Q: How does a small protein cover a hydrophobic patch ringed by charges of both signs?

A: That is the problem posed by this mostly helical site on a CBS domain-containing protein from Acidobacteriota. All structures and binding changes here are computed, and none is confirmed by measurement.

Q: The target sequence is: MTIKDLIDSRKDFYSIADDVTVHEAARYLREKEIRSVGVCDRQGKLLGVVSQSDISDKVAAENKCPAWMRVSEIMTSELTVVPPETSLDECVRLMEKHRFFHLPVVDQQGQYRGMISVRDILTVIALDEKARADMLESFMFPQR

The starting minibinder, 63 residues long, is: SEAEQRELVRQARQVLDRIAELQAEGGGDPEEIDAMIRLLRLFMAMDPKARRQFTDRMLEVMA

This is the structural model for those sequences.
């Protein structure tokens, strides 16, 4: 199984433009109930990732005004990204090695395809194992 | 071996219970995130048979 299957199955795609204010980014994170989001240019190329901790550490703790700052000023732009063809095993290895809780997915054309979290991978594993267990149980112990 | 798989299941159950406790306390802290990564590592080391013991509980906690 690759992360392409997970990404393609999603209904929602979250990103923000690099010229929005930090205030707008904070509201977006709150409204979507997400902790981080990819920051893209007008062509959909990933430029960075901004998180709740970036806002807390780089704006609030620095006593700065989020309405007067662009998200591009505080986002993390040195990113480890993965292509959609990357295996789940390799994603887990990267997350464990670097303690990444999210991995941005960028295709060969540079297009941002979304972000994969540890929670997403655990959910997919659990759903896959549940479907297998239900099928096996129905073969071995039919219920009428 | 089955002994190794049983130990992985035991550890994964403890970690999953810890995640549920952290979520009840409000969630989202670094301890919860670290616990999720550890659970993922344990799951990747388990056989599919061992993983199936957790399916319903996992879906509940990750919901």
């Amino acid at each position: 199984m690759t992360i392409k299957d997970l990404i393609d199955s999603r209904k929602d795609f979250y990103s923000i433009a690099d010229d929005v204010t930090v205030h707008e980014a904070a509201r977006y994170l709150r409204e979507k109930e997400i902790r981080s989001v990819g920051v893209c240019d007008r062509q959909g190329k990933l430029l960075g990732v901004v998180s709740q901790s970036d806002i807390s550490d780089k704006v609030a703790a620095e006593n700065k005004c989020p309405a007067w700052m662009r998200v591009s000023e505080i986002m993390t732009s040195e990113l480890t990204v993965v292509p959609p063809e990357t295996s789940l095993d390799e994603c887990v290895r990267l997350m464990e090695k670097h303690r990444f809780f999210h991995l941005p997915v960028v295709d060969q054309q540079g297009q941002y395809r979304g972000m994969i979290s540890v929670r997403d991978i655990l959910t997919v594993i659990a759903l896959d194992e549940k479907a297998r267990a239900d099928m096996l149980e129905s073969f071995m112990f039919p219920q009428r | 071996s089955e002994a190794e798989q049983r130990e992985l299941v035991r550890q994964a159950r403890q970690v999953l219970d810890r995640i549920a406790e952290l979520q009840a306390e409000g969630g989202g802290d670094p301890e919860e995130i670290d616990a999720m990564i550890r659970l993922l590592r344990l799951f990747m080391a388990m056989d599919p048979k061992a993983r199936r013991q957790f399916t319903d509980r996992m879906l509940e906690v990750m919901a």

How do they meet?

A: Binder helices 2 and 3 cover the target's Val92, Val118, Leu122 and Ala126, with salt bridges around them. Each design makes replacements in the reference, the best binder so far, and is compared with it.

Q: What does D29T/I33L do to the binder's affinity?

A: It raises predicted affinity, and this design becomes the reference. On helix 2, Leu33 keeps isoleucine's contact with target Phe101 and adds target Arg99. In the preceding loop, Thr29 grazes Phe101, where aspartate has no lasting partner. Better coverage of this target loop may help, but neither replacement can be credited alone.

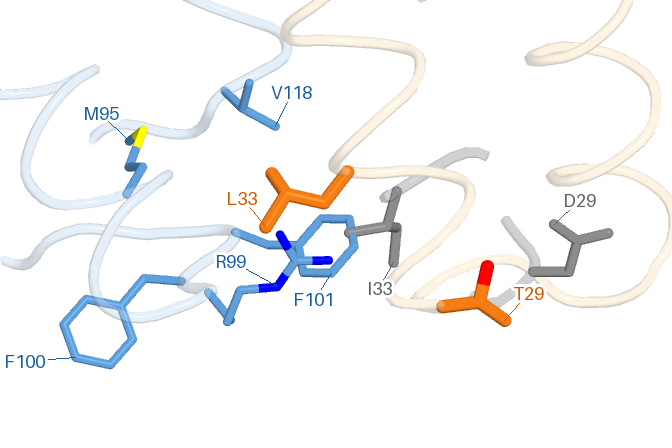
D29T/I33L near target Arg99, Phe100 and Phe101, with old side chains gray, new ones orange and target residues blue. In every panel, a dashed line is a polar contact in that particular model; the discussion ignores those that don't recur across predictions.

Q: Is P30E enhancing, neutral or detrimental?

A: Neutral in the prediction, so Pro30 stays. This helix 2 proline only brushes target Arg99, while glutamate forms a salt bridge with it. Competition from water may leave that pairing little net value.

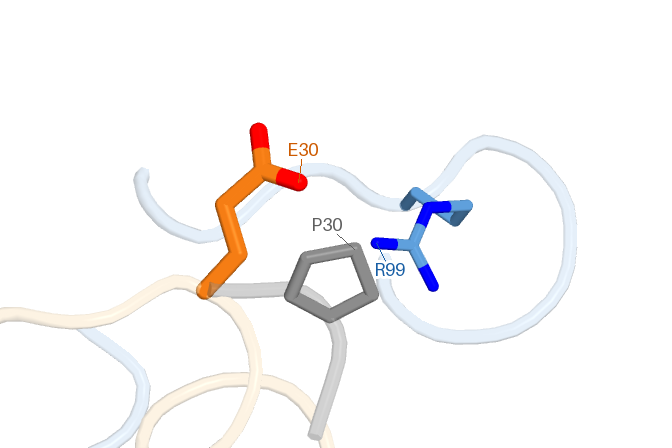
P30E beside target Arg99.

Q: Does the binder attach better after D34L?

A: No, it is predicted to attach less well. Helix 2 trades Asp34's salt bridge to target Arg99 for leucine packing against the same residue. New contacts elsewhere with target Met95 and Leu88 do not compensate, suggesting that this charge pair matters.

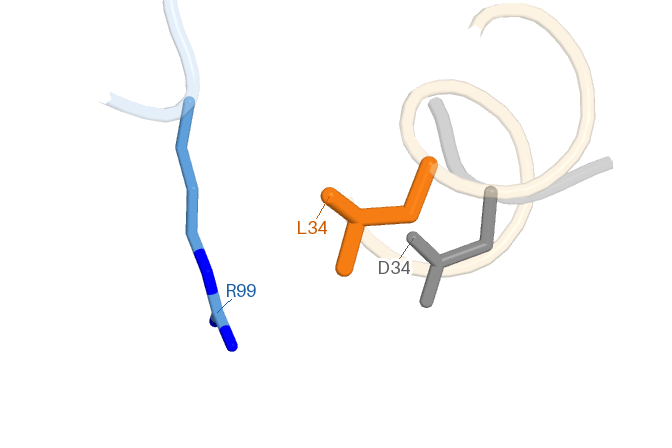
D34L beside target Arg99.

Q: Is binding lower or higher after E32L?

A: Neither; modelled binding is essentially the same, and Glu32 stays on helix 2. Leucine gives up the salt bridge to target Arg119 and rests against target Phe101, while binder Gln23 gains a hydrogen bond to Arg119. These exchanges may cancel.

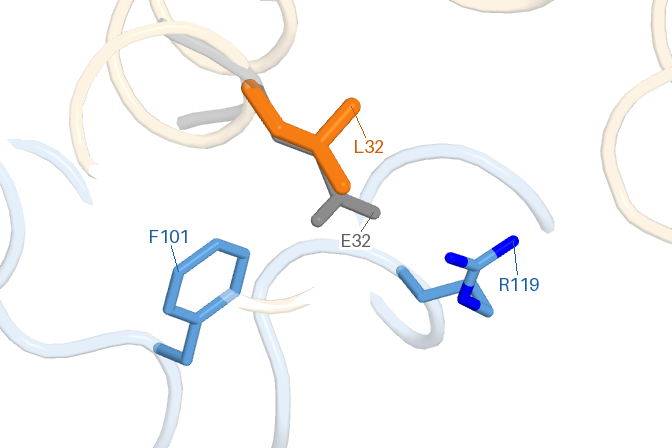
E32L with target Phe101 and Arg119.

Q: Does M62N enhance binding?

A: No, it reduces predicted binding. Near the end of helix 3, asparagine still touches target Arg119 and Leu122 and adds a hydrogen bond to Thr123, but binder Met58 loses target Ala126. A short amide is probably a poor substitute for methionine's nonpolar surface.

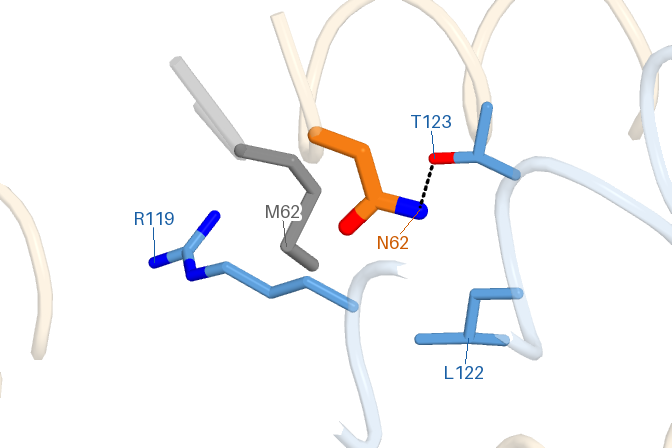
M62N with target Arg119, Leu122 and Thr123.

Q: What does E32K do to affinity?

A: It lowers computed affinity. The salt bridge with target Arg119 gives way to two neighboring positive charges. Since leucine is tolerated here, repulsion is a likelier cause than the missing bridge alone.

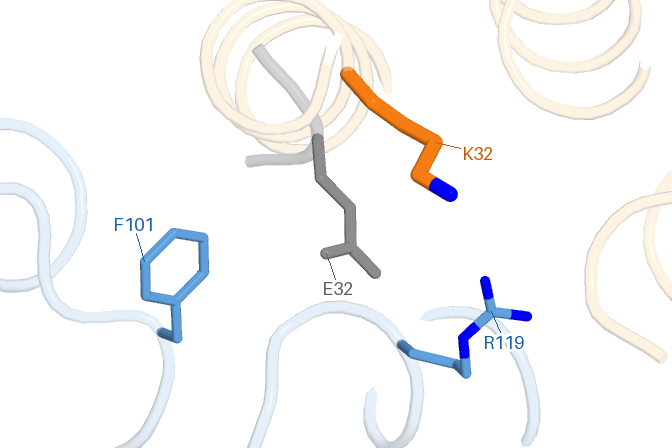
E32K with target Phe101 and Arg119.

Q: How would you classify M62E?

A: Strongly detrimental in the prediction. Methionine lies against target Arg119 and Leu122, whereas the glutamate design cannot be placed reliably, leaving its contacts unknown. The cost of burying a charge beside Leu122 is one possible reason.

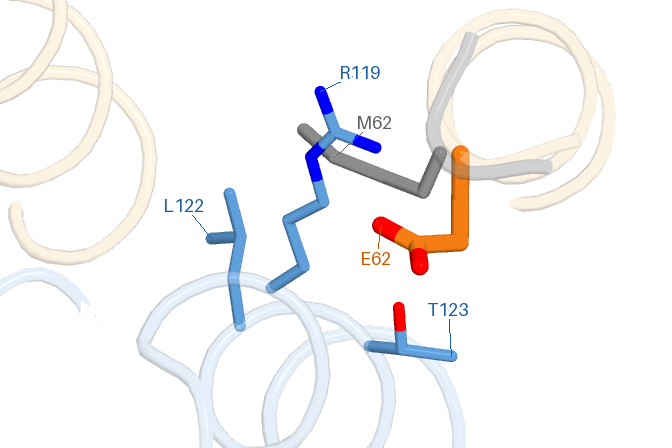
M62E laid onto the reference pose, with target Arg119, Leu122 and Thr123.

Q: Does L39R make the binder attach better?

A: No, it is expected to attach far less well. Leu39 on helix 2 also meets target Leu122. No trustworthy arrangement emerges with arginine, so a mismatch between its charge and that greasy surface remains an inference.

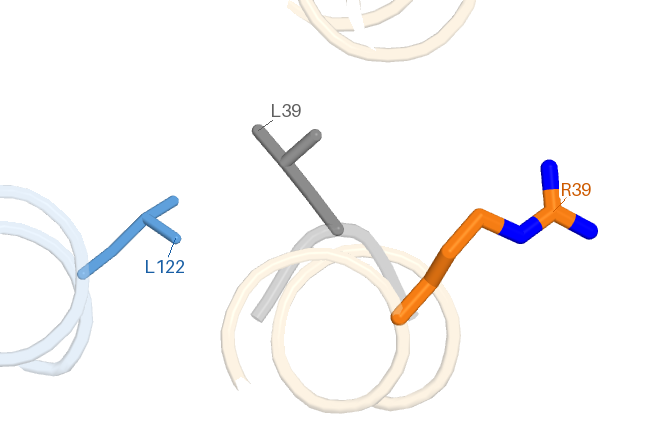
L39R laid onto the reference pose, with target Leu122.

Q: Is binding lower or higher after M58I?

A: Higher, as modelled, making this the reference. Like methionine, Ile58 on helix 3 contacts target Leu122 and Ala126. Binder Thr55 now reaches target Glu129, and binder Leu59 reaches target Thr123. The stiffer, branched side chain may seat the helix better.

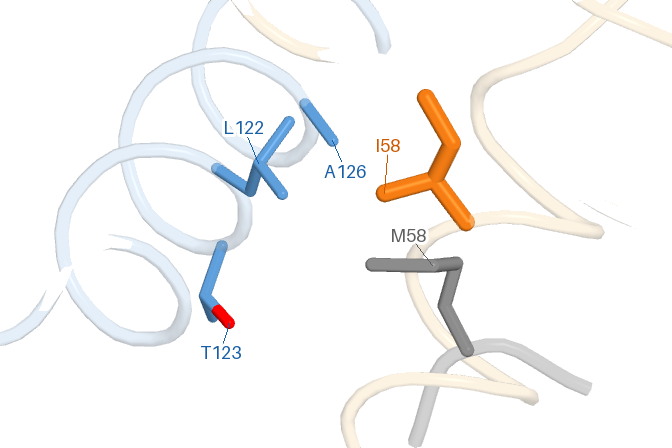
M58I with target Leu122, Thr123 and Ala126.

Q: Does R41Y/L59Y enhance binding?

A: No, predicted binding falls. On helix 2, Tyr41 exchanges a salt bridge with target Glu96 for a hydrogen bond and packing, and also touches target Phe139. On helix 3, Tyr59 loses leucine's hold on target Thr123, Ala126 and Leu127. Binder Asp56's bridge to target Lys130 goes too. Helix 3 appears loosened, but either replacement could be responsible.

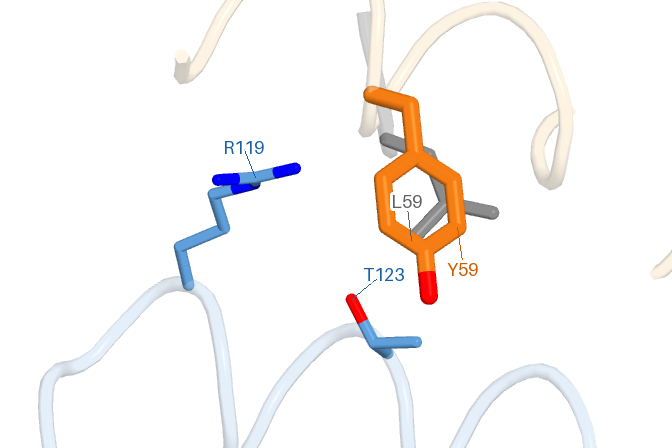
L59Y with target Arg119 and Thr123, the old binder laid onto the new pose.

Q: What does M62Q do to affinity?

A: It lowers expected affinity. Glutamine keeps the backbone hydrogen bond to target Arg119 but loses methionine's packing against Arg119 and Leu122. Together with asparagine and glutamate, it suggests a need for a nonpolar side chain here.

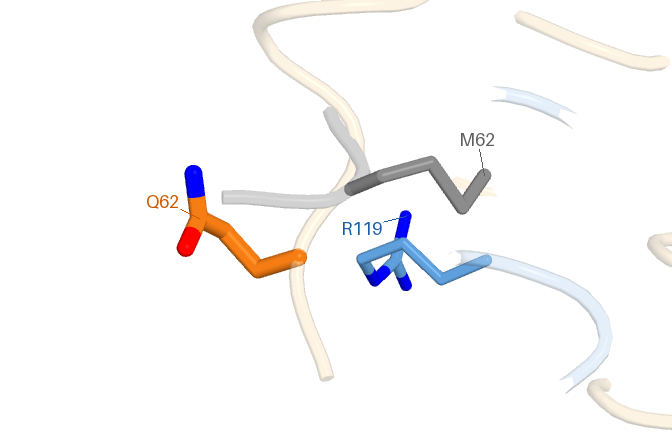
M62Q with target Arg119, the old binder laid onto the new pose.

Q: Is P48S/R52Q enhancing, neutral or detrimental?

A: Computed to be neutral, so neither is kept. On helix 3, Ser48 hydrogen-bonds to target Glu129, which proline only skims. Gln52 retains arginine's contact with Glu129 but loses target Ala133. The changes may offset each other or both matter little.

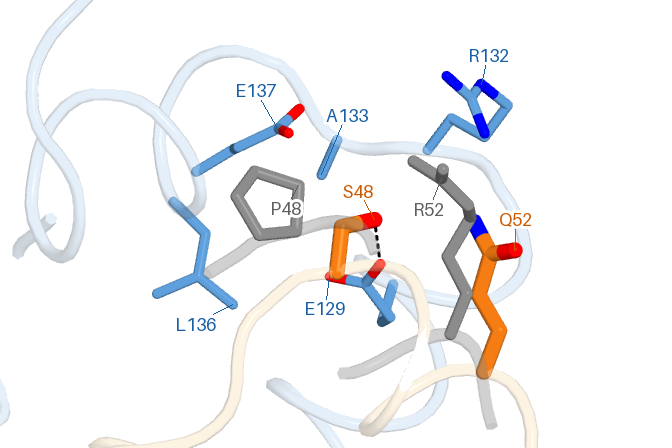
P48S/R52Q near target Glu129, Arg132 and Ala133.

Q: Does the binder attach better with I37A?

A: No, about as before in the prediction, and Ile37 stays. Isoleucine on helix 2 touches target Glu96 and Val118, while alanine touches target Phe101. Binder Arg41 and Met44 gain packing against target Glu96 and Val92 respectively, perhaps making up for the lost bulk.

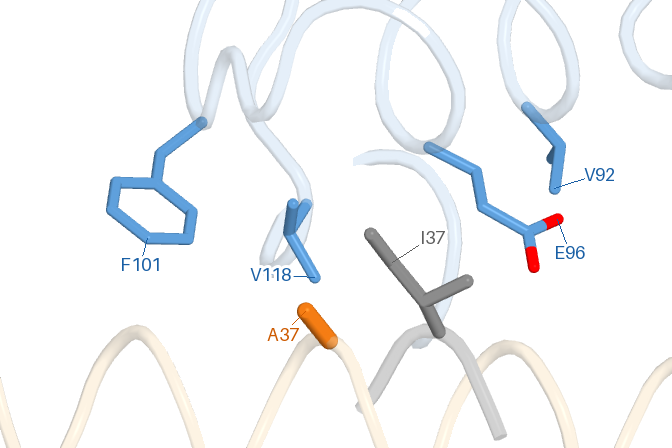
I37A with target Val92, Glu96, Phe101 and Val118.

Q: Is binding lower or higher after F43A?

A: Lower, as computed. Phe43 on helix 2 leans on target Ile125, while alanine finds no stable partner. Removing the ring probably uncovers hydrophobic surface.

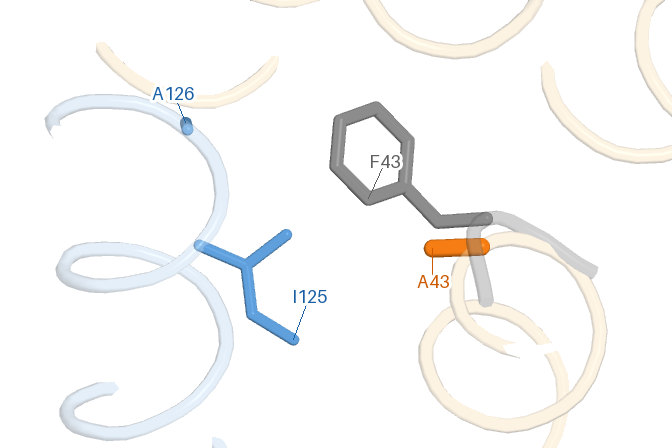
F43A with target Ile125 and Ala126.

Q: Does K49R enhance binding?

A: No, modelled binding is essentially unaltered, and Lys49 stays. Neither side chain at this helix 3 position holds a contact with the target, and the charge is conserved.

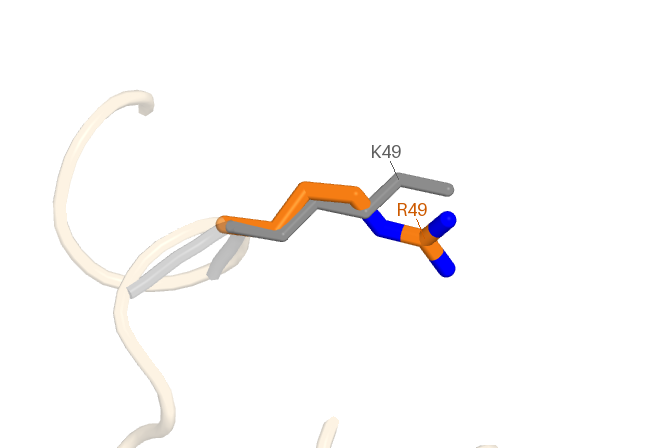
K49R, with no target residue close enough to be drawn.

Q: What does L40Y do to affinity?

A: It raises predicted affinity greatly, and this design becomes the reference. Leu40 on helix 2 contacts target Val92, Val118, Ile121 and Leu122. Tyrosine keeps Val92 and Ile121, exchanges the others for target Leu88, Asp89 and Ile125, and hydrogen-bonds to both the backbone and side chain of Asp89. A nonpolar ring with a polar tip seems to suit this spot, though their separate contributions are unknown.

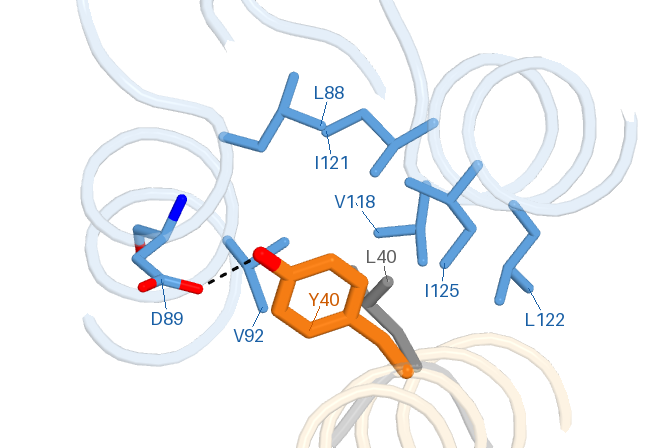
L40Y among target Leu88, Asp89, Val92, Ile121 and Ile125.

Q: How would you classify L59M?

A: Neutral in the prediction, so Leu59 stays on helix 3. Methionine keeps target Leu127 and trades Thr123 and Ala126 for Lys130, apparently an even exchange.

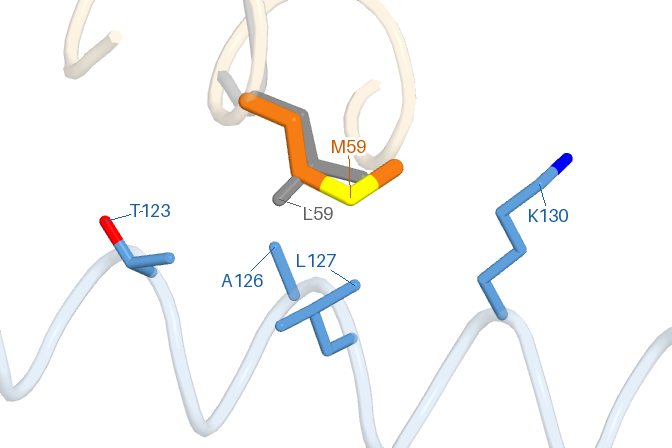
L59M with target Thr123, Ala126, Leu127 and Lys130.

Q: Which design ranks best overall?

A: D29T/I33L/L40Y/M58I, predicted to bind far better than the start, with a confidently modelled interface. Its sequence is: SEAEQRELVRQARQVLDRIAELQAEGGGTPEELDAMIRLYRLFMAMDPKARRQFTDRILEVMA

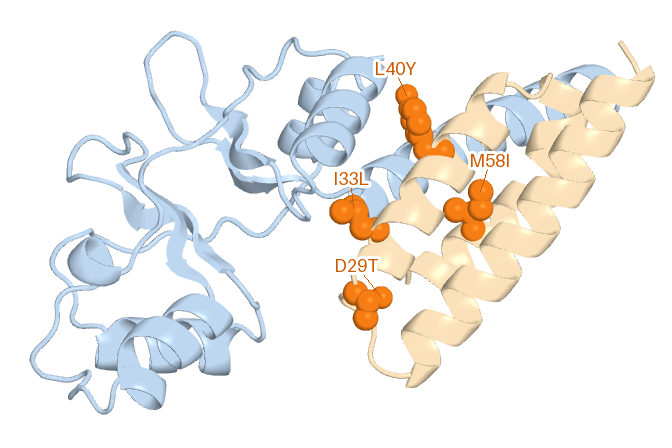
The final complex, with the target pale blue, the binder pale orange and side chains differing from the start as orange spheres.

Q: What does this target want from a binder?

A: The predictions favor nonpolar side chains around target Leu122, supplied by binder Met36, Leu39, Ile58 and Met62. They favor Tyr40 reaching target Asp89, Phe43 covering target Ile125, and leucine or methionine at binder position 59. Binder Thr29 and Leu33 are supported only as a pair. At the rim, the predictions favor acidic Asp34 facing target Arg99, and glutamate or leucine at binder position 32. They disfavor lysine there, arginine at 39, alanine at 43 and polar side chains at 62, and they do not reward every added salt bridge or hydrogen bond.